Student: What is the target, and where is its site?

Tutor: It is a bacterial SPOR domain-containing protein. The site spans several strands, neighbouring loops and a spot on a helix. Every structure and binding outcome here comes from computation, not measurement.

Student: The target sequence is: MYHVYRERNHSEFSRALMGEFTDLDEARACAQKSIAGREDYNYLIIETDGHVNNYGDLITTVIEESD

The starting antibody Fv is: VH: QVQLVQSGAEVQKPGASVKVSCKASGYTLDAYAINWVRQATGQGLEWMGWMLFYDGETGYAQKFQGRVTLTRNTSISTAYMELTSLRSEDTAVYYCATQFYSPYVPYDPFRYWGQGTLVTVSS VL: DIQLTQSPSSLSASVGDSVTITCRASQGIDDHLAWYQQRPGKVPEVLIYAADFQESGVPSRFSGSGSGTDFTLTISSLQPEDVATYYCQKPSLNDTTFGQGTRLEIK

Predicted starting complex, target first:
């Protein structure tokens, strides 16, 4: 399962979950759309199986970030 | 495919209680809040409360504080909403809905909804 | 204690029209706003979230805008299947609020 996040550059604002996908190509399309024309945003794609650690944080592997 | 299946319709008398179940399939709920929303016929959506599925922490809308209890059974991926001291104005369709939640992602929408459970409260 | 007020409460429009529904928050909520469609007899479905981001699979004729206190949902080129009640929402654990809804009918 891939999650696509959008976050503001230079901001203390929280991330937005832009979508959850089983297909990485769909996740990449979503990620590009989420920041299209928005230079103040970046994206993050992570992979997860949905399990959390002992602190309740989602266990993730980073797949891709925008520049 | 994420699916939320709720228990069947209920008819109750004033003063009774009702407990609605919401079972998830095709998904791990650890990082999700389960929200409950009701809708009387021809009316809007009314939020009742949330429960973090991982640890069972809850919060309730002021209107329902003291009458609603949210619980879960993690082994069967099921959330429950119990509403006590029922009145005729509690007649509504009750929905469960999932919301991804973390301290970093606190404003995700209610993305998956159960089919709704009609609760009728009549004398 | 955030209240969301939608306008109009109802509207009637023709196929092919563009319609705009507004949502006003009682205090600033940045871009933390979602829009839902509820067709008659159906469960609510998310259309837009983070004020302007379209949910996967939602037709492109649905768009959102705004930040702070004033938000809009625009439906361009209205279709018969768009008959529904539309809700705005501030999704948040301790202060989740729905707008009162906007009922859209097709003439």
């Amino acid at each position: 399962m891939y999650h696509v996040y959008r976050e503001r550059n230079h901001s203390e604002f929280s991330r937005a979950l832009m979508g959850e996908f089983t297909d990485l190509d769909e996740a990449r399309a979503c990620a590009q759309k989420s920041i299209a024309g928005r230079e103040d945003y970046n994206y993050l794609i992570i992979e997860t199986d949905g399990h959390v650690n002992n602190y309740g944080d989602l266990i993730t592997t980073v797949i891709e970030e925008s520049d | 495919q994420v699916q939320l299946v709720q228990s069947g319709a209920e008819v109750q008398k004033p003063g009774a209680s009702v407990k609605v179940s919401c079972k998830a399939s095709g998904y791990t709920l650890d990082a999700y809040a389960i929200n409950w929303v009701r809708q009387a016929t021809g009316q809007g959506l009314e939020w009742m409360g949330w429960m973090l599925f991982y640890d069972g922490e809850t919060g309730y809308a002021q209107k329902f504080q003291g009458r609603v209890t949210l619980t879960r059974n993690t082994s069967i991926s099921t959330a429950y909403m119990e509403l006590t001291s029922l009145r005729s104005e509690d007649t509504a369709v009750y929905y469960c809905a999932t919301q991804f939640y973390s301290p970093y992602v606190p404003y995700d929408p209610f993305r998956y909804w159960g089919q709704g459970t009609l609760v009728t409260v009549s004398s | 204690d955030i209240q969301l007020t939608q306008s109009p409460s109802s509207l009637s429009a023709s196929v092919g029209d563009s319609v705009t529904i507004t949502c006003r928050a009682s205090q600033g909520i940045d871009d933390h706003l979602a829009w839902y469609q509820q067709r008659p007899g159906k469960v609510p479905e998310v259309l837009i979230y983070a004020a302007d981001f379209q949910e996967s699979g939602v037709p492109s004729r649905f768009s959102g805008s705004g930040s702070g206190t004033d938000f809009t949902l625009t439906i361009s080129s209205l279709q018969p299947e768009d008959v529904a009640t539309y809700y705005c929402q501030k999704p948040s654990l301790n202060d989740t609020t729905f707008g009162q809804g906007t009922r859209l009918e097709i003439k």

I number each chain sequentially and mark binder residues VH or VL; unmarked residues are the target's. The reference is the best design so far.

VH Thr28, in CDR-H1, rests against Gly50. Is VH Thr28→Ser worth synthesizing for tighter binding?

Tutor: Probably not; predicted binding is about unchanged. Serine only grazes Gly50 and His51, and VH Tyr27 loses its hydrogen bond to Glu20. The threonine methyl seems to contribute little.

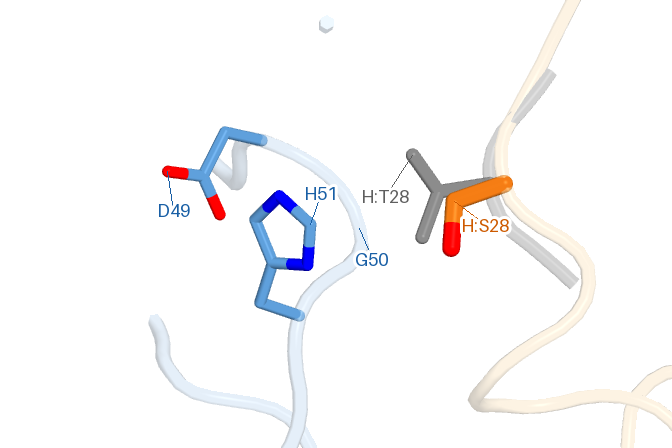
VH Thr28→Ser near Asp49, Gly50 and His51, with the old side chain gray, the new one orange and target residues blue. The close-ups each come from a single predicted structure, whose polar contacts are dashed; the text follows the consensus of the predictions, so the two can differ.

Student: Would you expect VH Thr28→Ile, at that same Gly50 contact, to help engagement?

Tutor: Yes, it is predicted to help, and it becomes the reference. Isoleucine lies against both Gly50 and His51, although VL Asp31 loses its salt bridge to Arg6. A longer side chain probably covers this loop better.

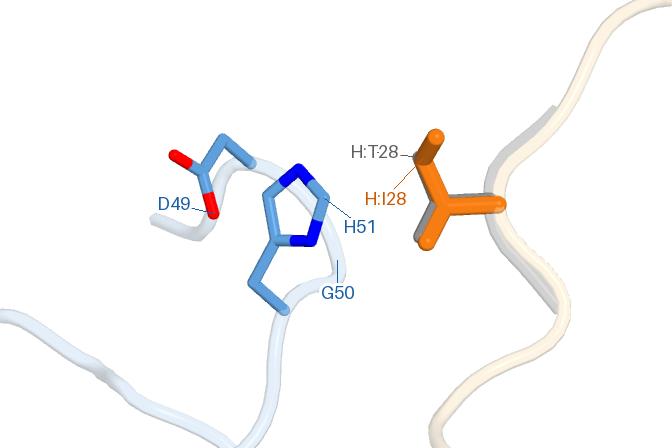
VH Thr28→Ile near Asp49, Gly50 and His51.

Student: VL Asp31, in CDR-L1, now just brushes Tyr41. Does VL Asp31→Glu gain or lose affinity?

Tutor: Neither, by prediction, so aspartate stays. Glutamate only skims Arg8 and Tyr41, suggesting that its extra length finds no firm partner.

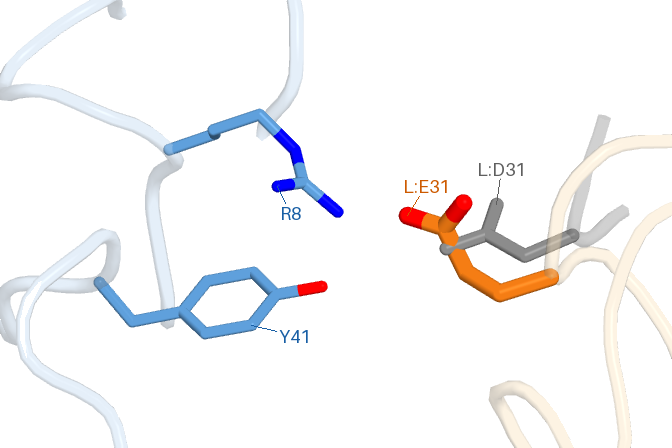
VL Asp31→Glu near Arg8 and Tyr41.

Student: VH Tyr104, in CDR-H3, lies against Glu12 and Phe13, with backbone hydrogen bonds to Ser14 and Arg15. Can I order VH Tyr104→Leu without losing binding?

Tutor: Yes, binding is expected to hold steady, though the reference stays. Leucine contacts Phe13 and Arg15 and keeps the Arg15 backbone bond, so an aromatic ring appears dispensable.

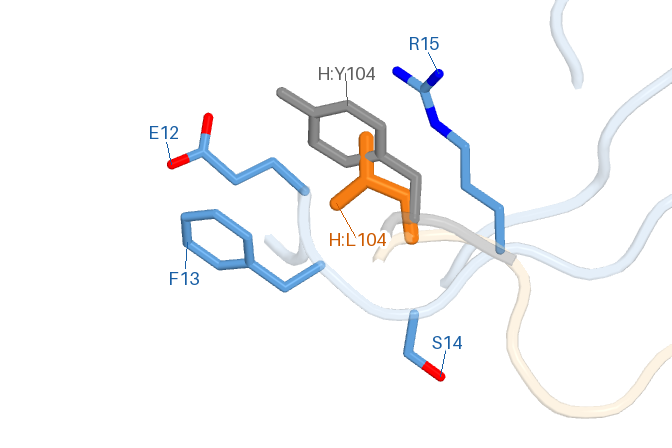
VH Tyr104→Leu near Glu12, Phe13, Ser14 and Arg15.

Student: VH Tyr54, in CDR-H2, covers Val52 and Gly56. If built, would VH Tyr54→Val beat the reference?

Tutor: Probably not; it is predicted to fall short. Valine hardly reaches Val52, and VH Asp30 loses its hydrogen bond to that residue's backbone. Valine is likely too short to span the loop.

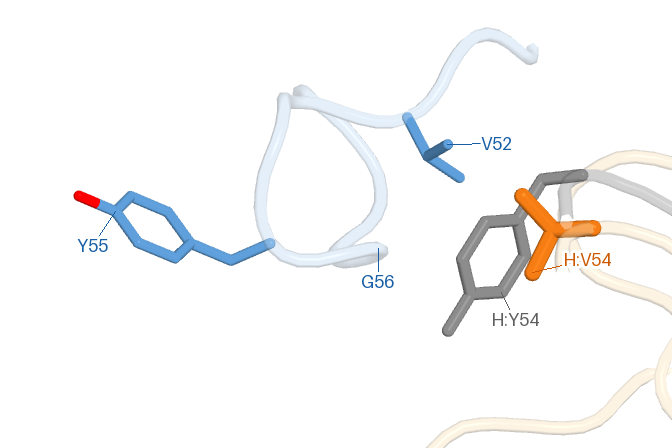
VH Tyr54→Val near Val52, Tyr55 and Gly56.

Student: Back to VH Tyr104, against Glu12 and Phe13. Is VH Tyr104→Lys worth making for tighter binding?

Tutor: Probably not; modelled binding is about level. Lysine forms a salt bridge with Glu12 but gives up Phe13 and the backbone bonds. The charge pair may offset those losses.

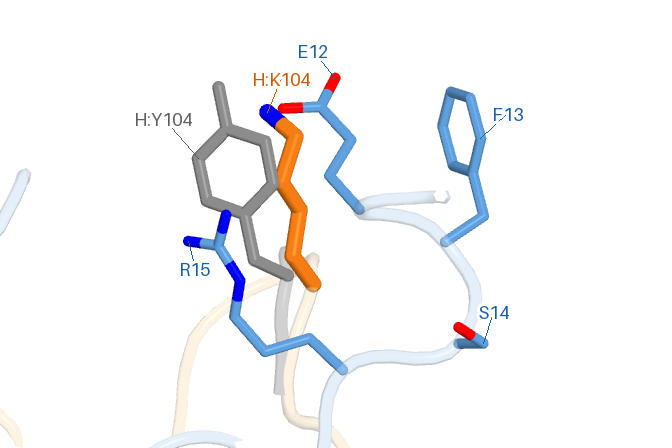
VH Tyr104→Lys near Glu12, Phe13, Ser14 and Arg15.

Student: VH Val105 sits against Tyr5 and Arg15. Would you expect VH Val105→Phe to help?

Tutor: No, predicted engagement is much the same. The ring lies along Ser14, Arg15 and Ala16. VH Phe100 picks up Tyr5 and VH Asp108 bonds to the Leu17 backbone, but VH Tyr104 and VH Asp30 lose backbone bonds. Gains and losses seem to cancel.

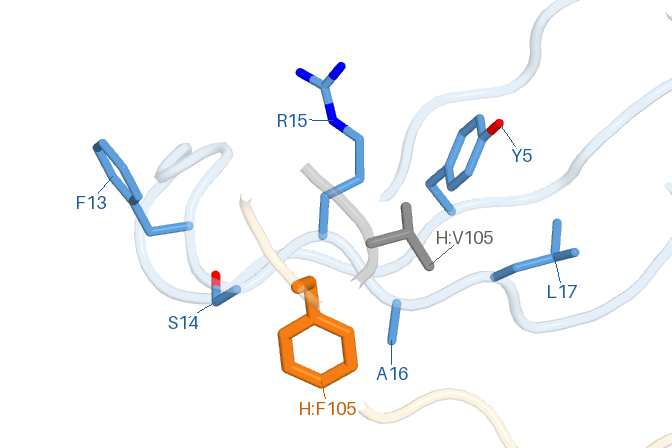
VH Val105→Phe near Tyr5 and the stretch from Phe13 to Leu17.

Student: VH Ser102, in CDR-H3, has no lasting target contact. Does VH Ser102→Thr gain or lose affinity?

Tutor: It gains predicted affinity and becomes the reference. Threonine only brushes Leu58, while VH Tyr32 loses its hydrogen bond to Glu20, so contacts hardly explain the gain. The branched side chain might steady the loop.

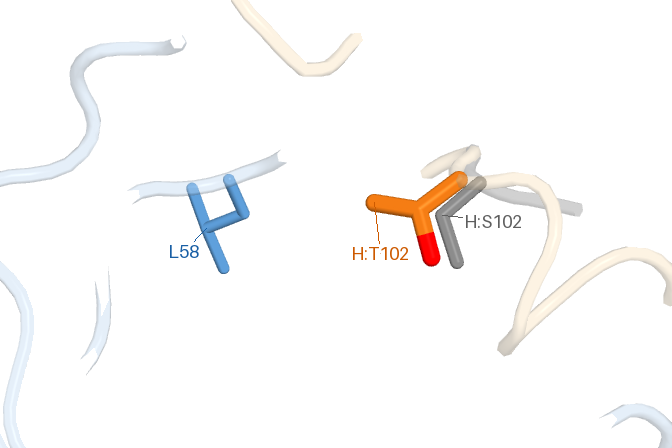
VH Ser102→Thr near Leu58.

Student: VH Pro106 lightly touches Phe13, Ser14 and Arg15. Can I order VH Pro106→Asp without worrying?

Tutor: No, binding is expected to drop. Aspartate makes no stable contact, and VH Tyr104 loses its backbone bond to Arg15, despite gains at Glu20 and Ala16. Proline's rigid ring probably helps shape CDR-H3.

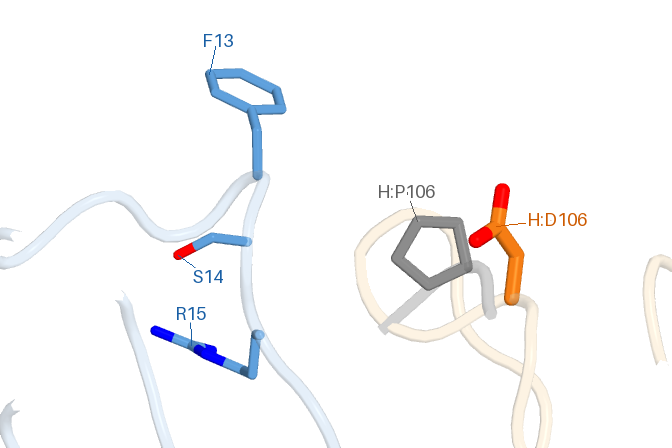
VH Pro106→Asp near Phe13, Ser14 and Arg15.

Student: In this reference, VL Asp31 hydrogen-bonds to Tyr41. Would VL Asp31→Glu beat it?

Tutor: Probably not; they come out even in the prediction. Glutamate trades that bond for a salt bridge with Arg8. Either acid seems acceptable here.

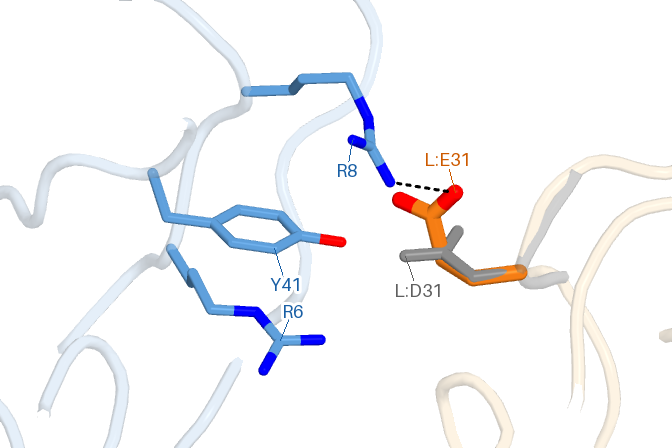
VL Asp31→Glu near Arg6, Arg8 and Tyr41.

Student: VH Pro103, in CDR-H3, only grazes Phe13. Is VH Pro103→Arg worth synthesizing?

Tutor: Yes, likely worth it: predicted binding improves, making this the reference. Arginine forms a salt bridge with Asp57. Its long, positive side chain apparently reaches an acid that proline could not use.

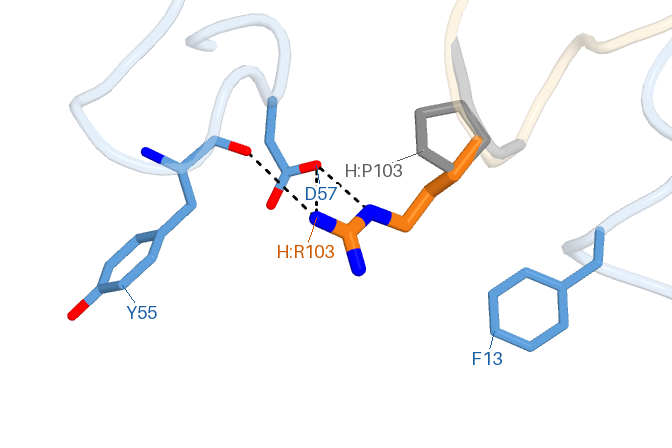
VH Pro103→Arg near Phe13, Tyr55 and Asp57.

Student: VL His32, in CDR-L1, makes slight contact with Ser14. Would VL His32→Asp help engagement?

Tutor: No, it is expected to hinder it. Aspartate finds no lasting partner, though VH Tyr104 gains contact with Arg15 and VH Pro106 with Ser14. Contacts explain this poorly; another acid beside VL Asp30 and VL Asp31 may be unfavorable.

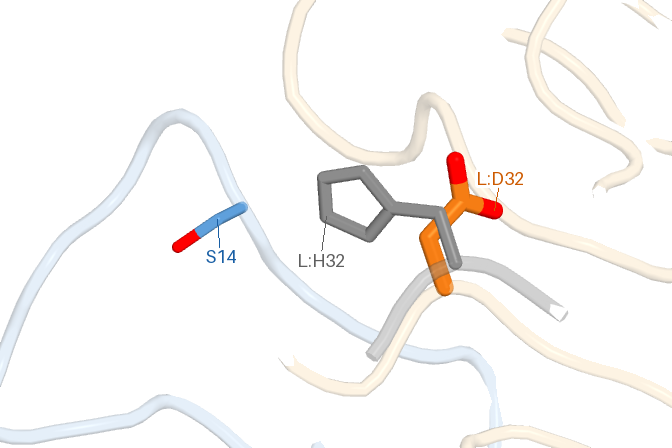
VL His32→Asp near Ser14.

Student: VH Tyr104 still meets Glu12 and Phe13 and bonds to the Arg15 backbone. Does VH Tyr104→Gly gain or lose affinity?

Tutor: It loses a great deal of predicted affinity. The backbone bond survives, but the Glu12 and Phe13 contacts vanish. Leucine and lysine each kept side-chain contact with this loop; glycine offers none and may also loosen CDR-H3.

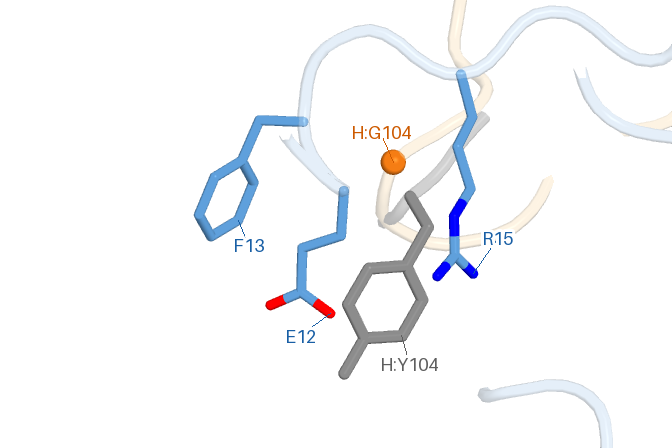
VH Tyr104→Gly near Glu12, Phe13 and Arg15.

Student: VH Ile28 now leans on His51. Can I order VH Ile28→Glu without losing binding?

Tutor: Yes, computed binding holds, though isoleucine stays. Glutamate lies against Gly50 and His51. Since it matches isoleucine while serine only matched threonine, reach seems to matter more than hydrophobicity.

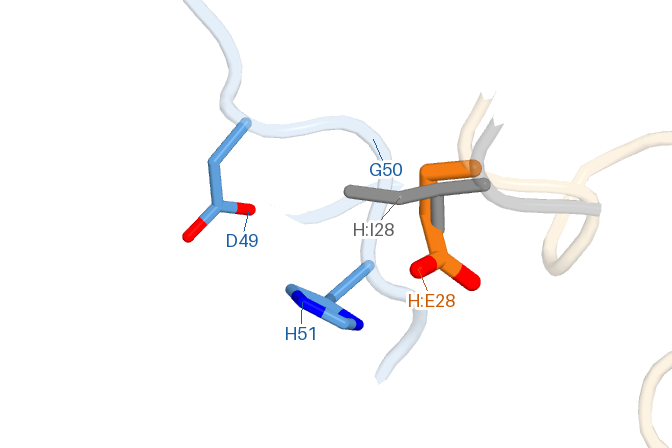
VH Ile28→Glu near Asp49, Gly50 and His51.

Student: VH Tyr27, in CDR-H1, hydrogen-bonds to Glu20. Would VH Tyr27→Lys beat the reference?

Tutor: Probably not; they are predicted to be about even. Lysine makes a salt bridge to Glu20, and VL gains contacts with Met18 and Arg6. One polar link probably just replaces another.

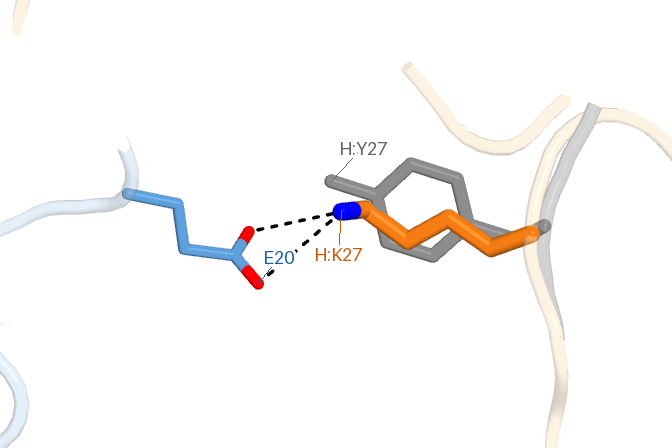
VH Tyr27→Lys near Glu20.

Student: VH Tyr104→Phe removes only the hydroxyl from the ring against Glu12 and Phe13. Is it worth synthesizing?

Tutor: No, it is predicted to bind worse. The ring keeps both contacts, but the Arg15 backbone bond goes, as does the bond from VL Tyr49 to the Leu17 backbone, despite gains elsewhere. Leucine also lacks a hydroxyl, yet kept the Arg15 bond, and lysine had a salt bridge instead. Phenylalanine may seat the loop differently without such compensation.

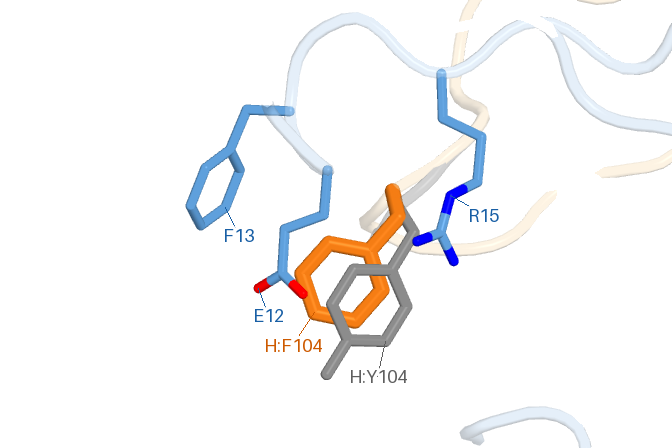
VH Tyr104→Phe near Glu12, Phe13 and Arg15.

Student: Which design is best overall?

Tutor: The one carrying VH Thr28→Ile + VH Ser102→Thr + VH Pro103→Arg. It is predicted to bind far better than the start, with a confidently modelled interface.

Its sequence is: VH: QVQLVQSGAEVQKPGASVKVSCKASGYILDAYAINWVRQATGQGLEWMGWMLFYDGETGYAQKFQGRVTLTRNTSISTAYMELTSLRSEDTAVYYCATQFYTRYVPYDPFRYWGQGTLVTVSS VL: DIQLTQSPSSLSASVGDSVTITCRASQGIDDHLAWYQQRPGKVPEVLIYAADFQESGVPSRFSGSGSGTDFTLTISSLQPEDVATYYCQKPSLNDTTFGQGTRLEIK

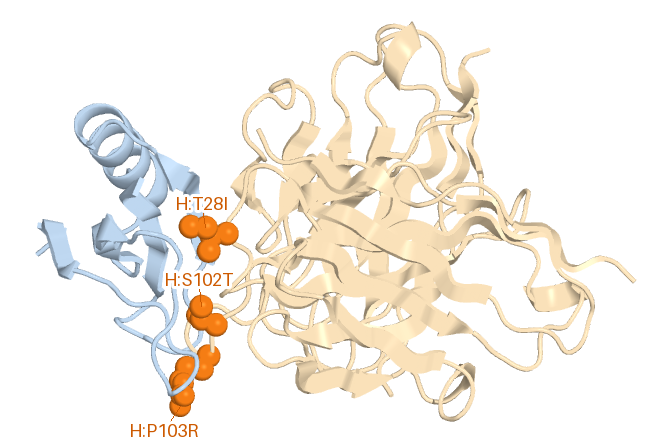
The whole final complex, with the target pale blue, the binder pale orange and the changed side chains as orange spheres.

Student: What does this target want from a binder?

Tutor: In CDR-H3, the predictions favor arginine at VH 103 to pair with Asp57, threonine at VH 102 and proline at VH 106. VH 104 needs a substantial side chain against the Glu12 to Arg15 stretch, with tyrosine, leucine or lysine serving. VH Phe100 covers His3 and Leu17, and VH Val105 covers Tyr5 and Arg15.

At the Gly50 to Gly56 loop, they favor isoleucine or glutamate at VH 28 and the large ring of VH Tyr54, alongside hydrogen bonds from VH Asp30. Tyrosine or lysine at VH 27 suits Glu20.

No round tests them, but VL Asp52 pairs with Arg6 and Arg38, VL Phe53 lies against Met18 and Ser34, and VL Tyr49 bonds to the Leu17 backbone.

The predictions disfavor valine at VH 54, aspartate at VH 106 or VL 32, and phenylalanine or, above all, glycine at VH 104.